Biochemist: The target is the growth inhibitor PemK, from Rhodospirillales: MPGFEVWDLLKVPFPYTNRPVRQHRPALVVRVVQSAGAPDLLWVLMVTSSSHRRWADDIDIDDFRAAGLPAPSMVRTAKIATIEAADAQRIGTLPAEHREAVMQVVAVLSSSLRDGCPPGQ

The starting antibody Fv, numbered sequentially along each chain, is: VH: EVQLVESGGSVVQPGRALRLSCAASGITVSDYDMYWVRQAPGKGLEWLGYILAILGRTYYADSVKGRFTISRDNSKNTLYLQMNSLRIEDTAVYYCAKDLHLYGGFIPGMDVWGQGTTVTVSS VL: QSVLTQPRSVSGSPGQSVTISCTGTSSDVDDYDYVSWYQQHPGKAPKFMIYDNSVRASGVPDRFSGSKSGNTASLIISGLQAEDEADYYCSSDGPNATVVFGGGTQLTVL

This is the structural model for those sequences.
């Protein structure tokens, strides 16, 4: 059964809701949301070049070629979005050595300082 | 039609607190990244912070971090800005804005703005 | 330094073109891949004009266009009209998931 899984690295048209776009962006699947009668949705983290200014919670991808990425990259965990699975193309998988670091960020999100609760200040 | 309406702006003394509200219609507030932006008299736009659609994660500008808190109340479909320890330089028109993308996006795109509410901090 | 630098003012005559620049302060760090533009008339809220460097927001006339080359984004207004007289702001991501605005550019139509 074709489908996306957590840890898939995707190529998505970005922005995908606009005119025909020639740019695509890498993204990392951290949750798959399936609903009967609705499009499958993916929660994705931004993947970007390691040459960009590093943010505090960025996670390097050491073996970018094994991940299916064309250049040194990092997971930008501060940038999370939802996309429709139909708009995505799988390009690779996050290497296992980085998954625990990403899981810890995702687990904090999932253990949920939910709506109306300010983050610790 | 999406509308955002700010309220709660007033004249207050330095050191006091004030809570601004941003009532939304035409959207569910928790489905979008939501922004607060201010503009001091005769000055440019200053981003203050946002709250993400996903899990309500918040981010703040250094100028207000520790003093301002963004929250939302989904039962009232309303975004809030709690401003503590107000200073004279916090005098501004305060806007809320909605991100373009449902459930957030990788890029900021503040496509709908409120009309603004004025805060004056004066001794 | 993640300041977006805009000229303080630009001017043009009706029917001409003007360009408003928005330049990051460091060419060796984050190239500001995702620039958006806002128009603000006096006493009004900002209006969403351009996003993702070059995509026009809904209802924005074709005479507004955006581009980006290296660490500089540009808003180009062709066929300049009197109602284009306004302040224009660029915006992009800042460090650690913050957002930054440029200082703003006052466009005068002479």
């Amino acid at each position: 059964m074709p489908g996306f899984e957590v840890w898939d690295l995707l190529k998505v048209p970005f922005p995908y809701t606009n005119r025909p776009v020639r740019q695509h962006r890498p993204a990392l699947v951290v949750r798959v949301v399936q609903s009967a009668g609705a499009p499958d949705l993916l929660w994705v983290l931004m993947v970007t070049s390691s040459s960009h200014r590093r943010w505090a919670d960025d996670i390097d991808i050491d073996d970018f070629r094994a991940a299916g990425l064309p250049a040194p990259s990092m997971v930008r965990t501060a940038k999370i979005a939802t996309i429709e699975a139909a708009d995505a193309q799988r390009i690779g998988t996050l290497p296992a050595e980085h998954r625990e670091a990403v899981m810890q960020v995702v687990a904090v999100l999932s253990s949920s300082l939910r709506d109306g609760c300010p983050p610790g200040q | 039609e999406v509308q955002l309406v700010e309220s709660g702006g007033s004249v207050v003394q330095p050191g006091r607190a004030l809570r601004l509200s941003c009532a939304a219609s035409g959207i569910t507030v928790s489905d979008y990244d939501m922004y607060w932006v201010r503009q001091a008299p005769g000055k440019g736009l200053e981003w203050l912070g946002y709250i993400l659609a996903i899990l309500g994660r918040t981010y703040y500008a250094d100028s207000v971090k520790g003093r301002f808190t963004i929250s939302r109340d989904n039962s009232k479909n309303t975004l809030y800005l709690q401003m503590n320890s107000l200073r004279i330089e916090d005098t501004a028109v305060y806007y809320c804005a909605k991100d373009l993308h449902l459930y957030g996006g990788f890029i900021p795109g503040m496509d709908v703005w409120g009309q603004g509410t004025t805060v004056t901090v004066s001794s | 330094q993640s300041v977006l630098t805009q000229p303080r003012s630009v001017s043009g005559s009706p029917g001409q073109s003007v360009t408003i620049s928005c330049t990051g302060t460091s060419s060796d760090v984050d190239d500001y891949d995702y620039v958006s533009w806002y128009q603000q008339h006096p006493g009004k809220a900002p209006k969403f004009m351009i996003y993702d460097n070059s995509v026009r927001a809904s209802g924005v006339p074709d005479r507004f266009s955006g581009s980006k080359s290296g660490n500089t984004a540009s808003l180009i207004i062709s066929g300049l009209q009197a109602e284009d007289e306004a302040d224009y702001y660029c915006s992009s991501d800042g460090p650690n998931a913050t957002v930054v605005f440029g200082g703003g550019t006052q466009l005068t139509v002479l």

Structural biologist: Every structure and every effect on binding here is computed, not measured.

Biochemist: The first mutant changes L:aspartate 93 to glutamate and L:asparagine 96 to glycine, both in CDR-L3. What do the original residues touch?

Structural biologist: L:Asp93 lies against the target's Trp55 and forms a salt bridge with Lys79, while L:Asn96 hydrogen-bonds to the backbone of Ala56. The pair is predicted to bind worse. Glutamate keeps both partners, but glycine has no side chain to reach Ala56. That lost bond may be the cost, though the changes aren't separated.

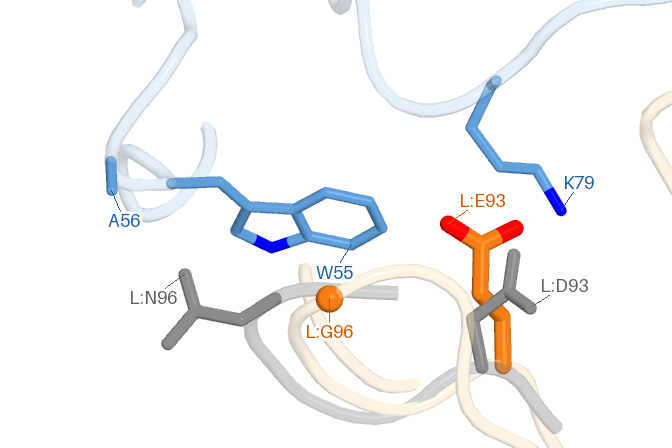
L:aspartate 93 to glutamate and L:asparagine 96 to glycine near Trp55, Ala56 and Lys79, with old side chains gray, new ones orange and target residues blue. Each close-up shows one of several predicted models, with close polar atoms joined by dashes; the discussion ignores those that don't recur across predictions.

Biochemist: What about H:phenylalanine 106 to aspartate, in CDR-H3?

Structural biologist: The ring nestles among the target's Phe14, Ala27, Val44, Leu45, Met46, Lys79, Ile80 and Ala81, and the residue's backbone hydrogen-bonds to Lys79. Replacing it is predicted to be severely damaging, and no reliable pose emerges. Presumably a small, charged carboxylate can neither fill this greasy pocket nor afford to shed its water there.

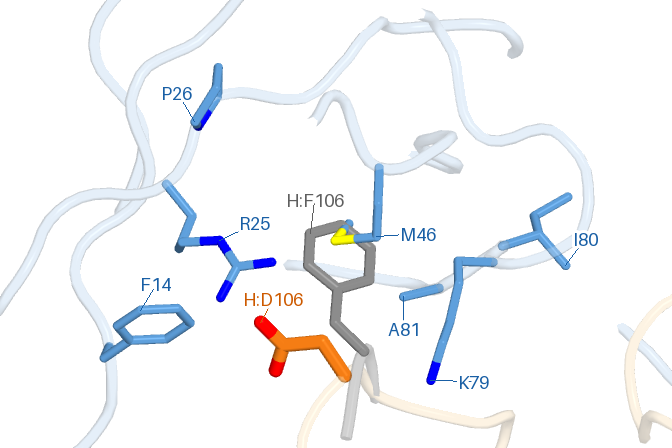
H:phenylalanine 106 to aspartate, with target Phe14, Met46, Lys79, Ile80 and Ala81.

Biochemist: And L:aspartate 52 to asparagine, with L:glycine 94 to threonine?

Structural biologist: L:Asp52, in CDR-L2, rests on the target's Pro15, and L:Gly94 grazes Trp55. This mutant is inferior by the score. Both new residues make only glancing contacts, and L:Asn96 loses its bond to Ala56. A branched threonine might reshape CDR-L3, but either change could be responsible.

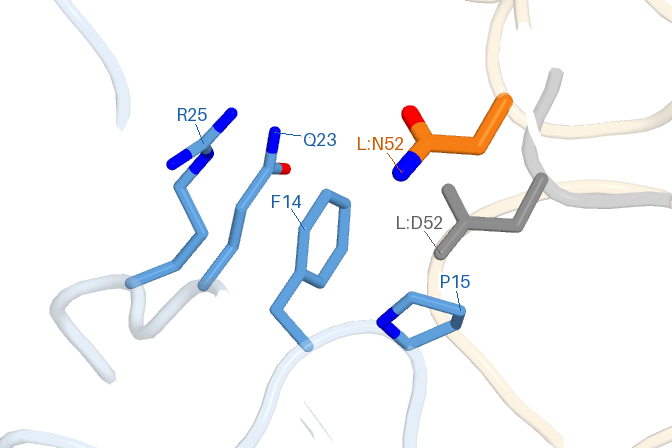
L:aspartate 52 to asparagine, with target Phe14, Pro15, Gln23 and Arg25.

Biochemist: How does H:arginine 57 to proline fare?

Structural biologist: This CDR-H2 arginine leans on Leu109 in a target helix. The change is predicted to destabilize the complex. Proline still reaches Leu109, but H:Ile54 comes away from Ile80 and Ala81, so the rigid ring probably disturbs the loop's fit.

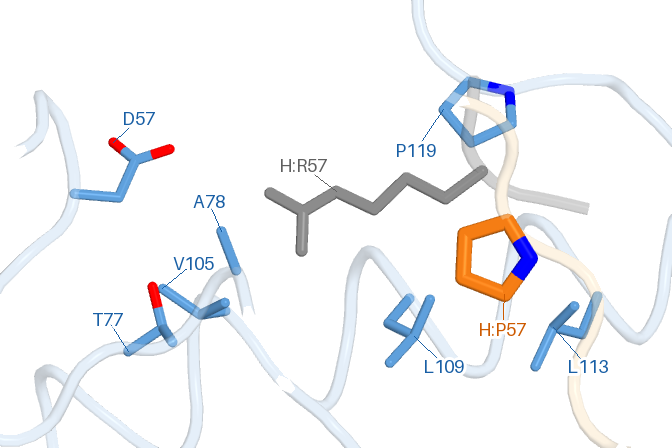
H:arginine 57 to proline, with target Asp57, Ala78, Leu109 and Leu113.

Biochemist: What happens with L:aspartate 30 to glutamate?

Structural biologist: The aspartate, in CDR-L1, only brushes the target's His52. Lengthening it is predicted to be advantageous, and this becomes the parent sequence. Glutamate itself finds no lasting partner. Nearby, L:Asp28 gains a salt bridge with Arg53, and L:Tyr34 moves its hydrogen bond from Arg25 to Gln23 and settles against Pro15. The benefit may be indirect; the contacts don't clearly explain it.

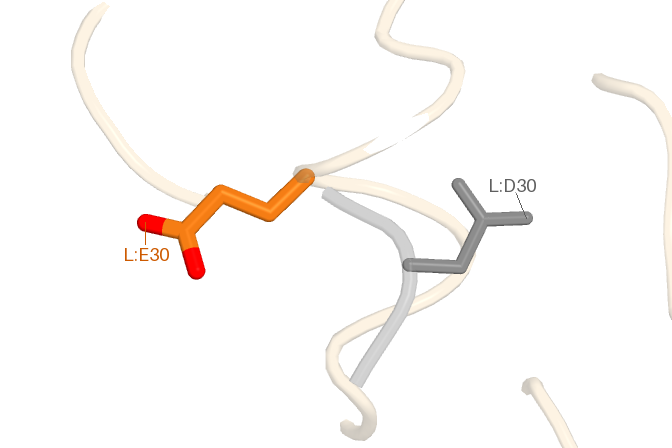
L:aspartate 30 to glutamate, with the old binder laid onto the new pose and no target residue close enough to draw.

Biochemist: Now take H:leucine 55 to proline.

Structural biologist: In CDR-H2, this leucine covers a hydrophobic patch formed by the target's Trp43, Leu109 and Leu113. The mutant is predicted to bind far worse and has no trustworthy pose. Proline has less reach and restricts the backbone, either of which could spoil the fit.

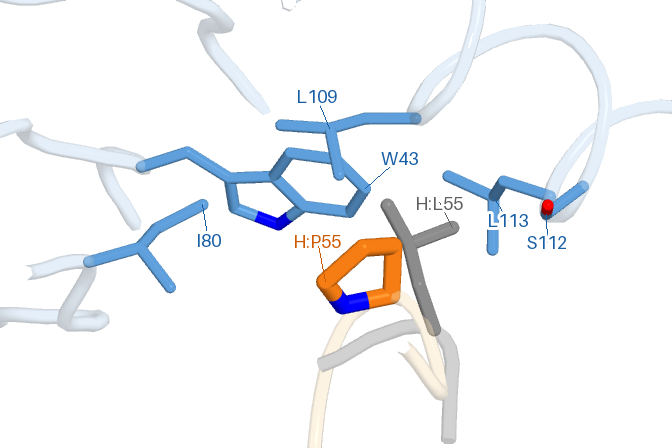
H:leucine 55 to proline, with target Trp43, Ile80, Leu109 and Leu113.

Biochemist: And L:alanine 97 to proline, in CDR-L3?

Structural biologist: The alanine sits at the fringe of the target's Trp55, Ala78 and Lys79. Proline is predicted to be very harmful. It presses against Trp55 and Ala78, but the pose shifts: H:Tyr103 leaves Leu41, and both it and H:Gly104 lose their backbone hydrogen bonds to Thr82. Closer packing here seems to cost CDR-H3 part of its hold.

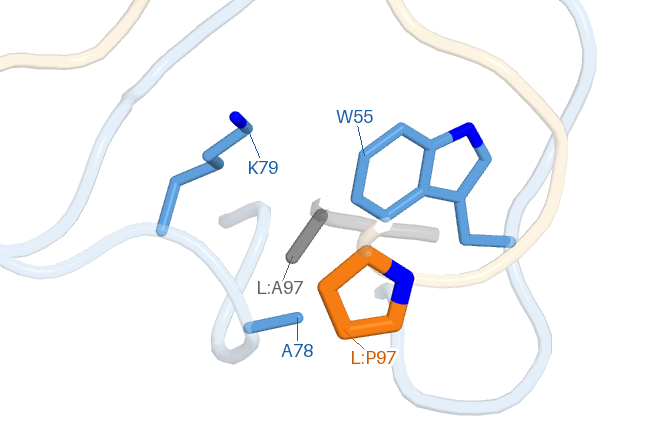
L:alanine 97 to proline, with target Trp55, Ala78 and Lys79.

Biochemist: Suppose L:alanine 97 to proline comes with L:tyrosine 32 to aspartate.

Structural biologist: L:Tyr32, in CDR-L1, has no consistent target contact, and the alanine makes the same light ones. The combination is inferior to the parent sequence by the score, though less so than proline alone. L:Asp32 forms a salt bridge with Arg25 and a hydrogen bond to His52, which may partly compensate. Proline again meets Trp55 and Ala78, and H:Gly104 again loses Thr82.

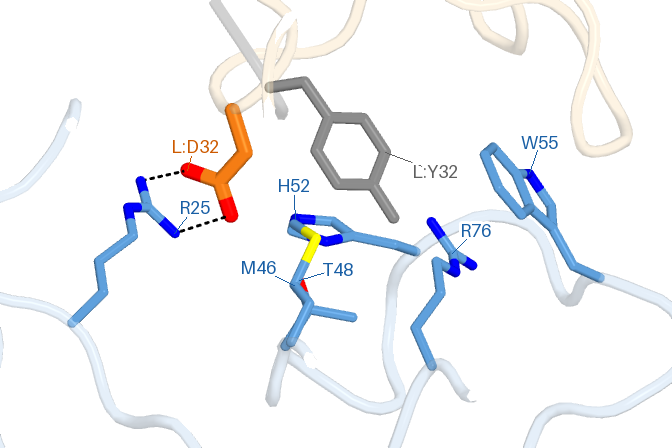
L:tyrosine 32 to aspartate, with target Arg25, Thr48 and His52.

Biochemist: What of L:aspartate 52 to serine together with L:proline 95 to leucine?

Structural biologist: L:Asp52 rests on Pro15, while L:Pro95, in CDR-L3, just skims the target's Arg53 and Trp55. Together the changes are predicted to stabilize the complex, and both join L:Glu30 in the parent sequence. Serine makes no persistent contact, leucine lies against Arg53 and Trp55, and L:Tyr34 regains its bond to Arg25. Leucine plausibly suits the indole ring and the arginine's aliphatic stem, but neither change is tested alone.

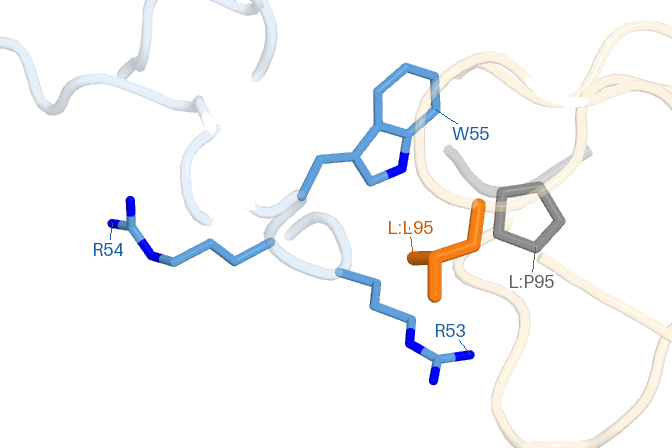
L:proline 95 to leucine, with target Arg53, Arg54 and Trp55.

Biochemist: On that parent sequence, how about H:leucine 55 to proline plus L:tyrosine 32 to aspartate?

Structural biologist: Here the leucine contacts Trp43, and the tyrosine still has no regular partner. The mutant is far inferior by the score. L:Asp32 pairs with Arg25 and hydrogen-bonds to Thr48 and His52, but H:Pro55 touches Leu109 instead of Trp43. H:Ile54 loses Ala81, and the CDR-H3 backbone bonds to Thr82 disappear. Given its earlier result, proline is the likelier cause.

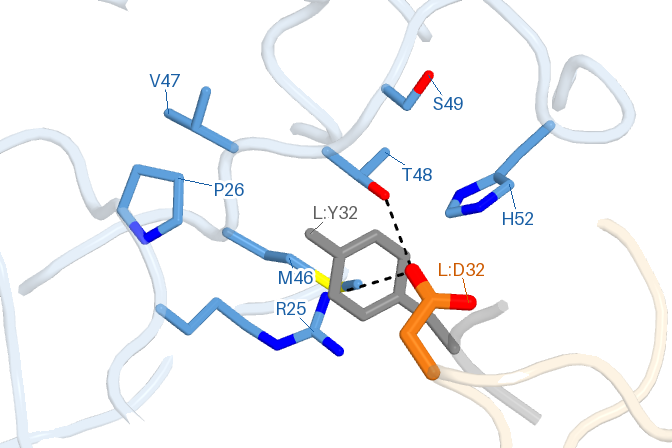
L:tyrosine 32 to aspartate, with target Arg25, Thr48, Ser49 and His52.

Biochemist: Then L:tyrosine 34 to isoleucine, with L:alanine 97 to threonine?

Structural biologist: L:Tyr34 lies against the target's Phe14 and Arg25 and hydrogen-bonds to the latter; L:Ala97 lightly touches Trp55 and Ala78. These changes are predicted to be strongly damaging. Isoleucine keeps only Phe14, and threonine packs against Trp55 and Ala78. The pose moves, and despite new salt bridges elsewhere, H:Leu55 loses Trp43 and H:Tyr103 its bond to Thr82. As with proline, bulk at L:97 may displace the binder, though losing the tyrosine could matter too.

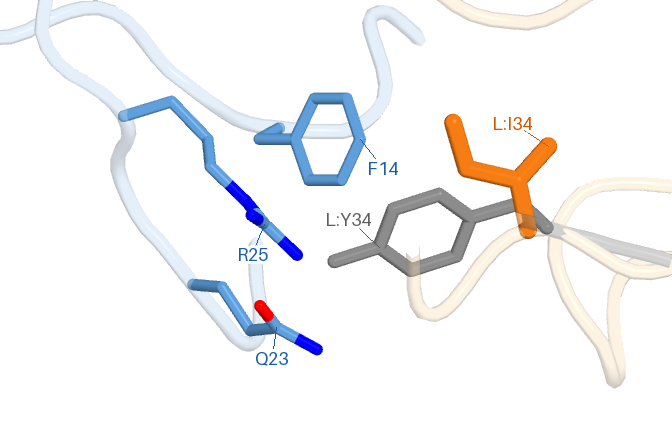
L:tyrosine 34 to isoleucine, with target Phe14, Gln23 and Arg25.

Biochemist: What about H:isoleucine 54 to leucine and L:aspartate 93 to glutamate?

Structural biologist: H:Ile54 sits on the target's strand residues Trp43, Ile80 and Ala81, and L:Asp93 pairs with Lys79. The prediction is for worse binding. Both replacements keep those partners, and glutamate adds Trp55, while L:Asp31 packs less against His52. That offers little explanation. Both mutants carrying L:Glu93 fall behind, but it never appears alone.

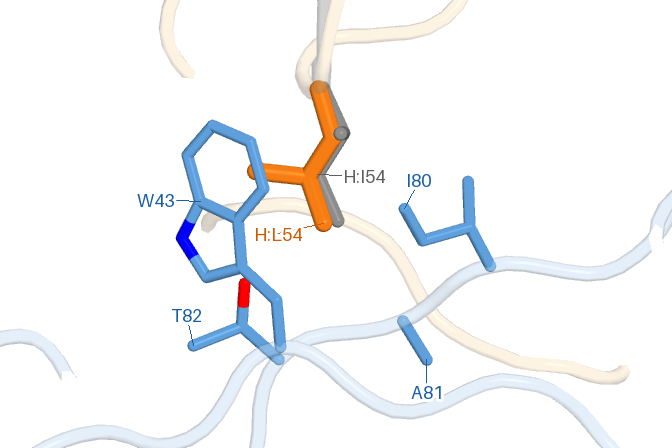
H:isoleucine 54 to leucine, with target Trp43, Ile80, Ala81 and Thr82.

Biochemist: And H:arginine 57 to lysine with H:phenylalanine 106 to valine?

Structural biologist: The arginine leans on Leu109, and the phenylalanine fills the pocket around Phe14 and Met46. This pair is predicted to destabilize the complex greatly, leaving no dependable pose. Valine is hydrophobic but much smaller, so I suspect an underfilled pocket, although lysine may contribute.

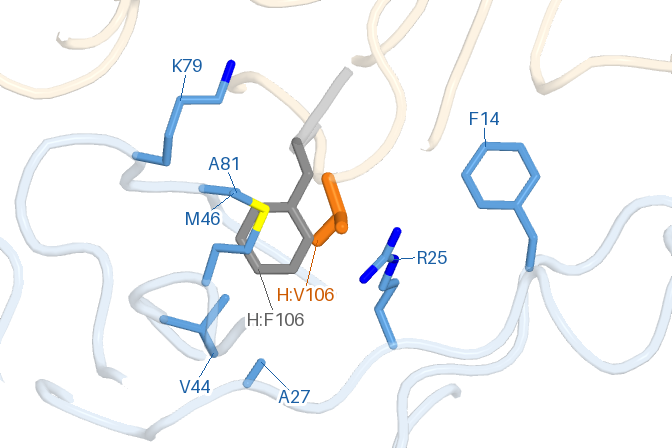
H:phenylalanine 106 to valine, with target Phe14, Val44, Met46, Lys79 and Ala81.

Biochemist: What does L:tyrosine 32 to aspartate do by itself?

Structural biologist: The tyrosine has no stable hold on the target. The change is predicted to be tolerated, with about the same standing, so the parent sequence stays. Aspartate again bridges to Arg25 and hydrogen-bonds to Thr48 and His52. Those bonds may only repay the cost of stripping water from the charged groups.

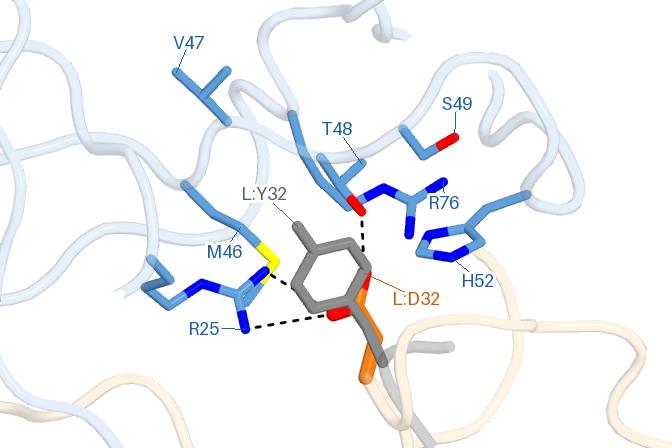
L:tyrosine 32 to aspartate, with target Arg25, Thr48, His52 and Arg76.

Biochemist: And H:leucine 55 to proline alone, in this parent sequence?

Structural biologist: The leucine rests on Trp43. Once more, proline is predicted to be very harmful, with no credible pose. It therefore seems sufficient to explain the poor result when it accompanies L:Asp32.

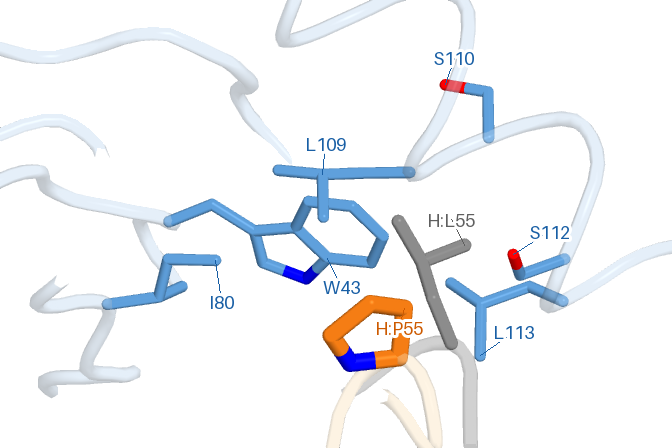
H:leucine 55 to proline, with target Trp43, Ile80, Leu109 and Ser112.

Biochemist: What about H:proline 108 to serine?

Structural biologist: This CDR-H3 proline only grazes the target's Lys79. Serine is predicted to be harmless but no improvement, and isn't carried forward. It makes no lasting contact, and the pose shifts, with L:Tyr34 trading its Arg25 bond for contact with Pro15. Neither the proline ring nor that bond appears essential.

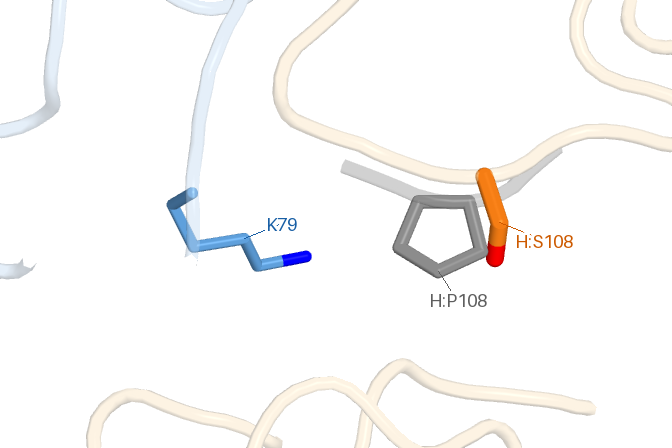
H:proline 108 to serine, with target Lys79.

Biochemist: Which sequence comes out best overall?

Structural biologist: The one carrying L:aspartate 30 to glutamate, L:aspartate 52 to serine and L:proline 95 to leucine. It is predicted to bind far better than the start, with moderate confidence in the modelled interface. Its sequence is: VH: EVQLVESGGSVVQPGRALRLSCAASGITVSDYDMYWVRQAPGKGLEWLGYILAILGRTYYADSVKGRFTISRDNSKNTLYLQMNSLRIEDTAVYYCAKDLHLYGGFIPGMDVWGQGTTVTVSS VL: QSVLTQPRSVSGSPGQSVTISCTGTSSDVEDYDYVSWYQQHPGKAPKFMIYSNSVRASGVPDRFSGSKSGNTASLIISGLQAEDEADYYCSSDGLNATVVFGGGTQLTVL

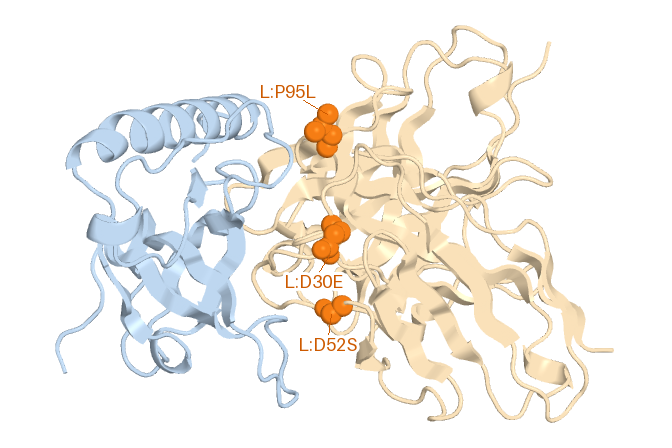
The whole final complex, with the target pale blue, the binder pale orange and side chains that differ from the start as orange spheres.

Biochemist: So what does this target want from a binder?

Structural biologist: The predictions favor a large hydrophobic ring at H:106, filling the pocket around Phe14, Met46 and Ala81, with the backbone of H:Tyr103 and H:Gly104 bonded to Thr82. Beside that, they favor aliphatic side chains at H:54 and H:55, covering Trp43. In the light chain, the best design has aspartate at L:93 for Lys79, asparagine at L:96 for the Ala56 backbone and tyrosine at L:34 near Phe14 and Arg25, though none is tested separately. Its gains come at the rim, from L:Glu30 and from L:Ser52 together with L:Leu95, which covers Arg53 and Trp55.

The predictions argue against small or charged residues at H:106, proline at H:55, H:57 or L:97, and probably any extra bulk at L:97. Added salt bridges alone don't ensure a predicted gain, and they don't make up for disturbing the heavy chain's fit.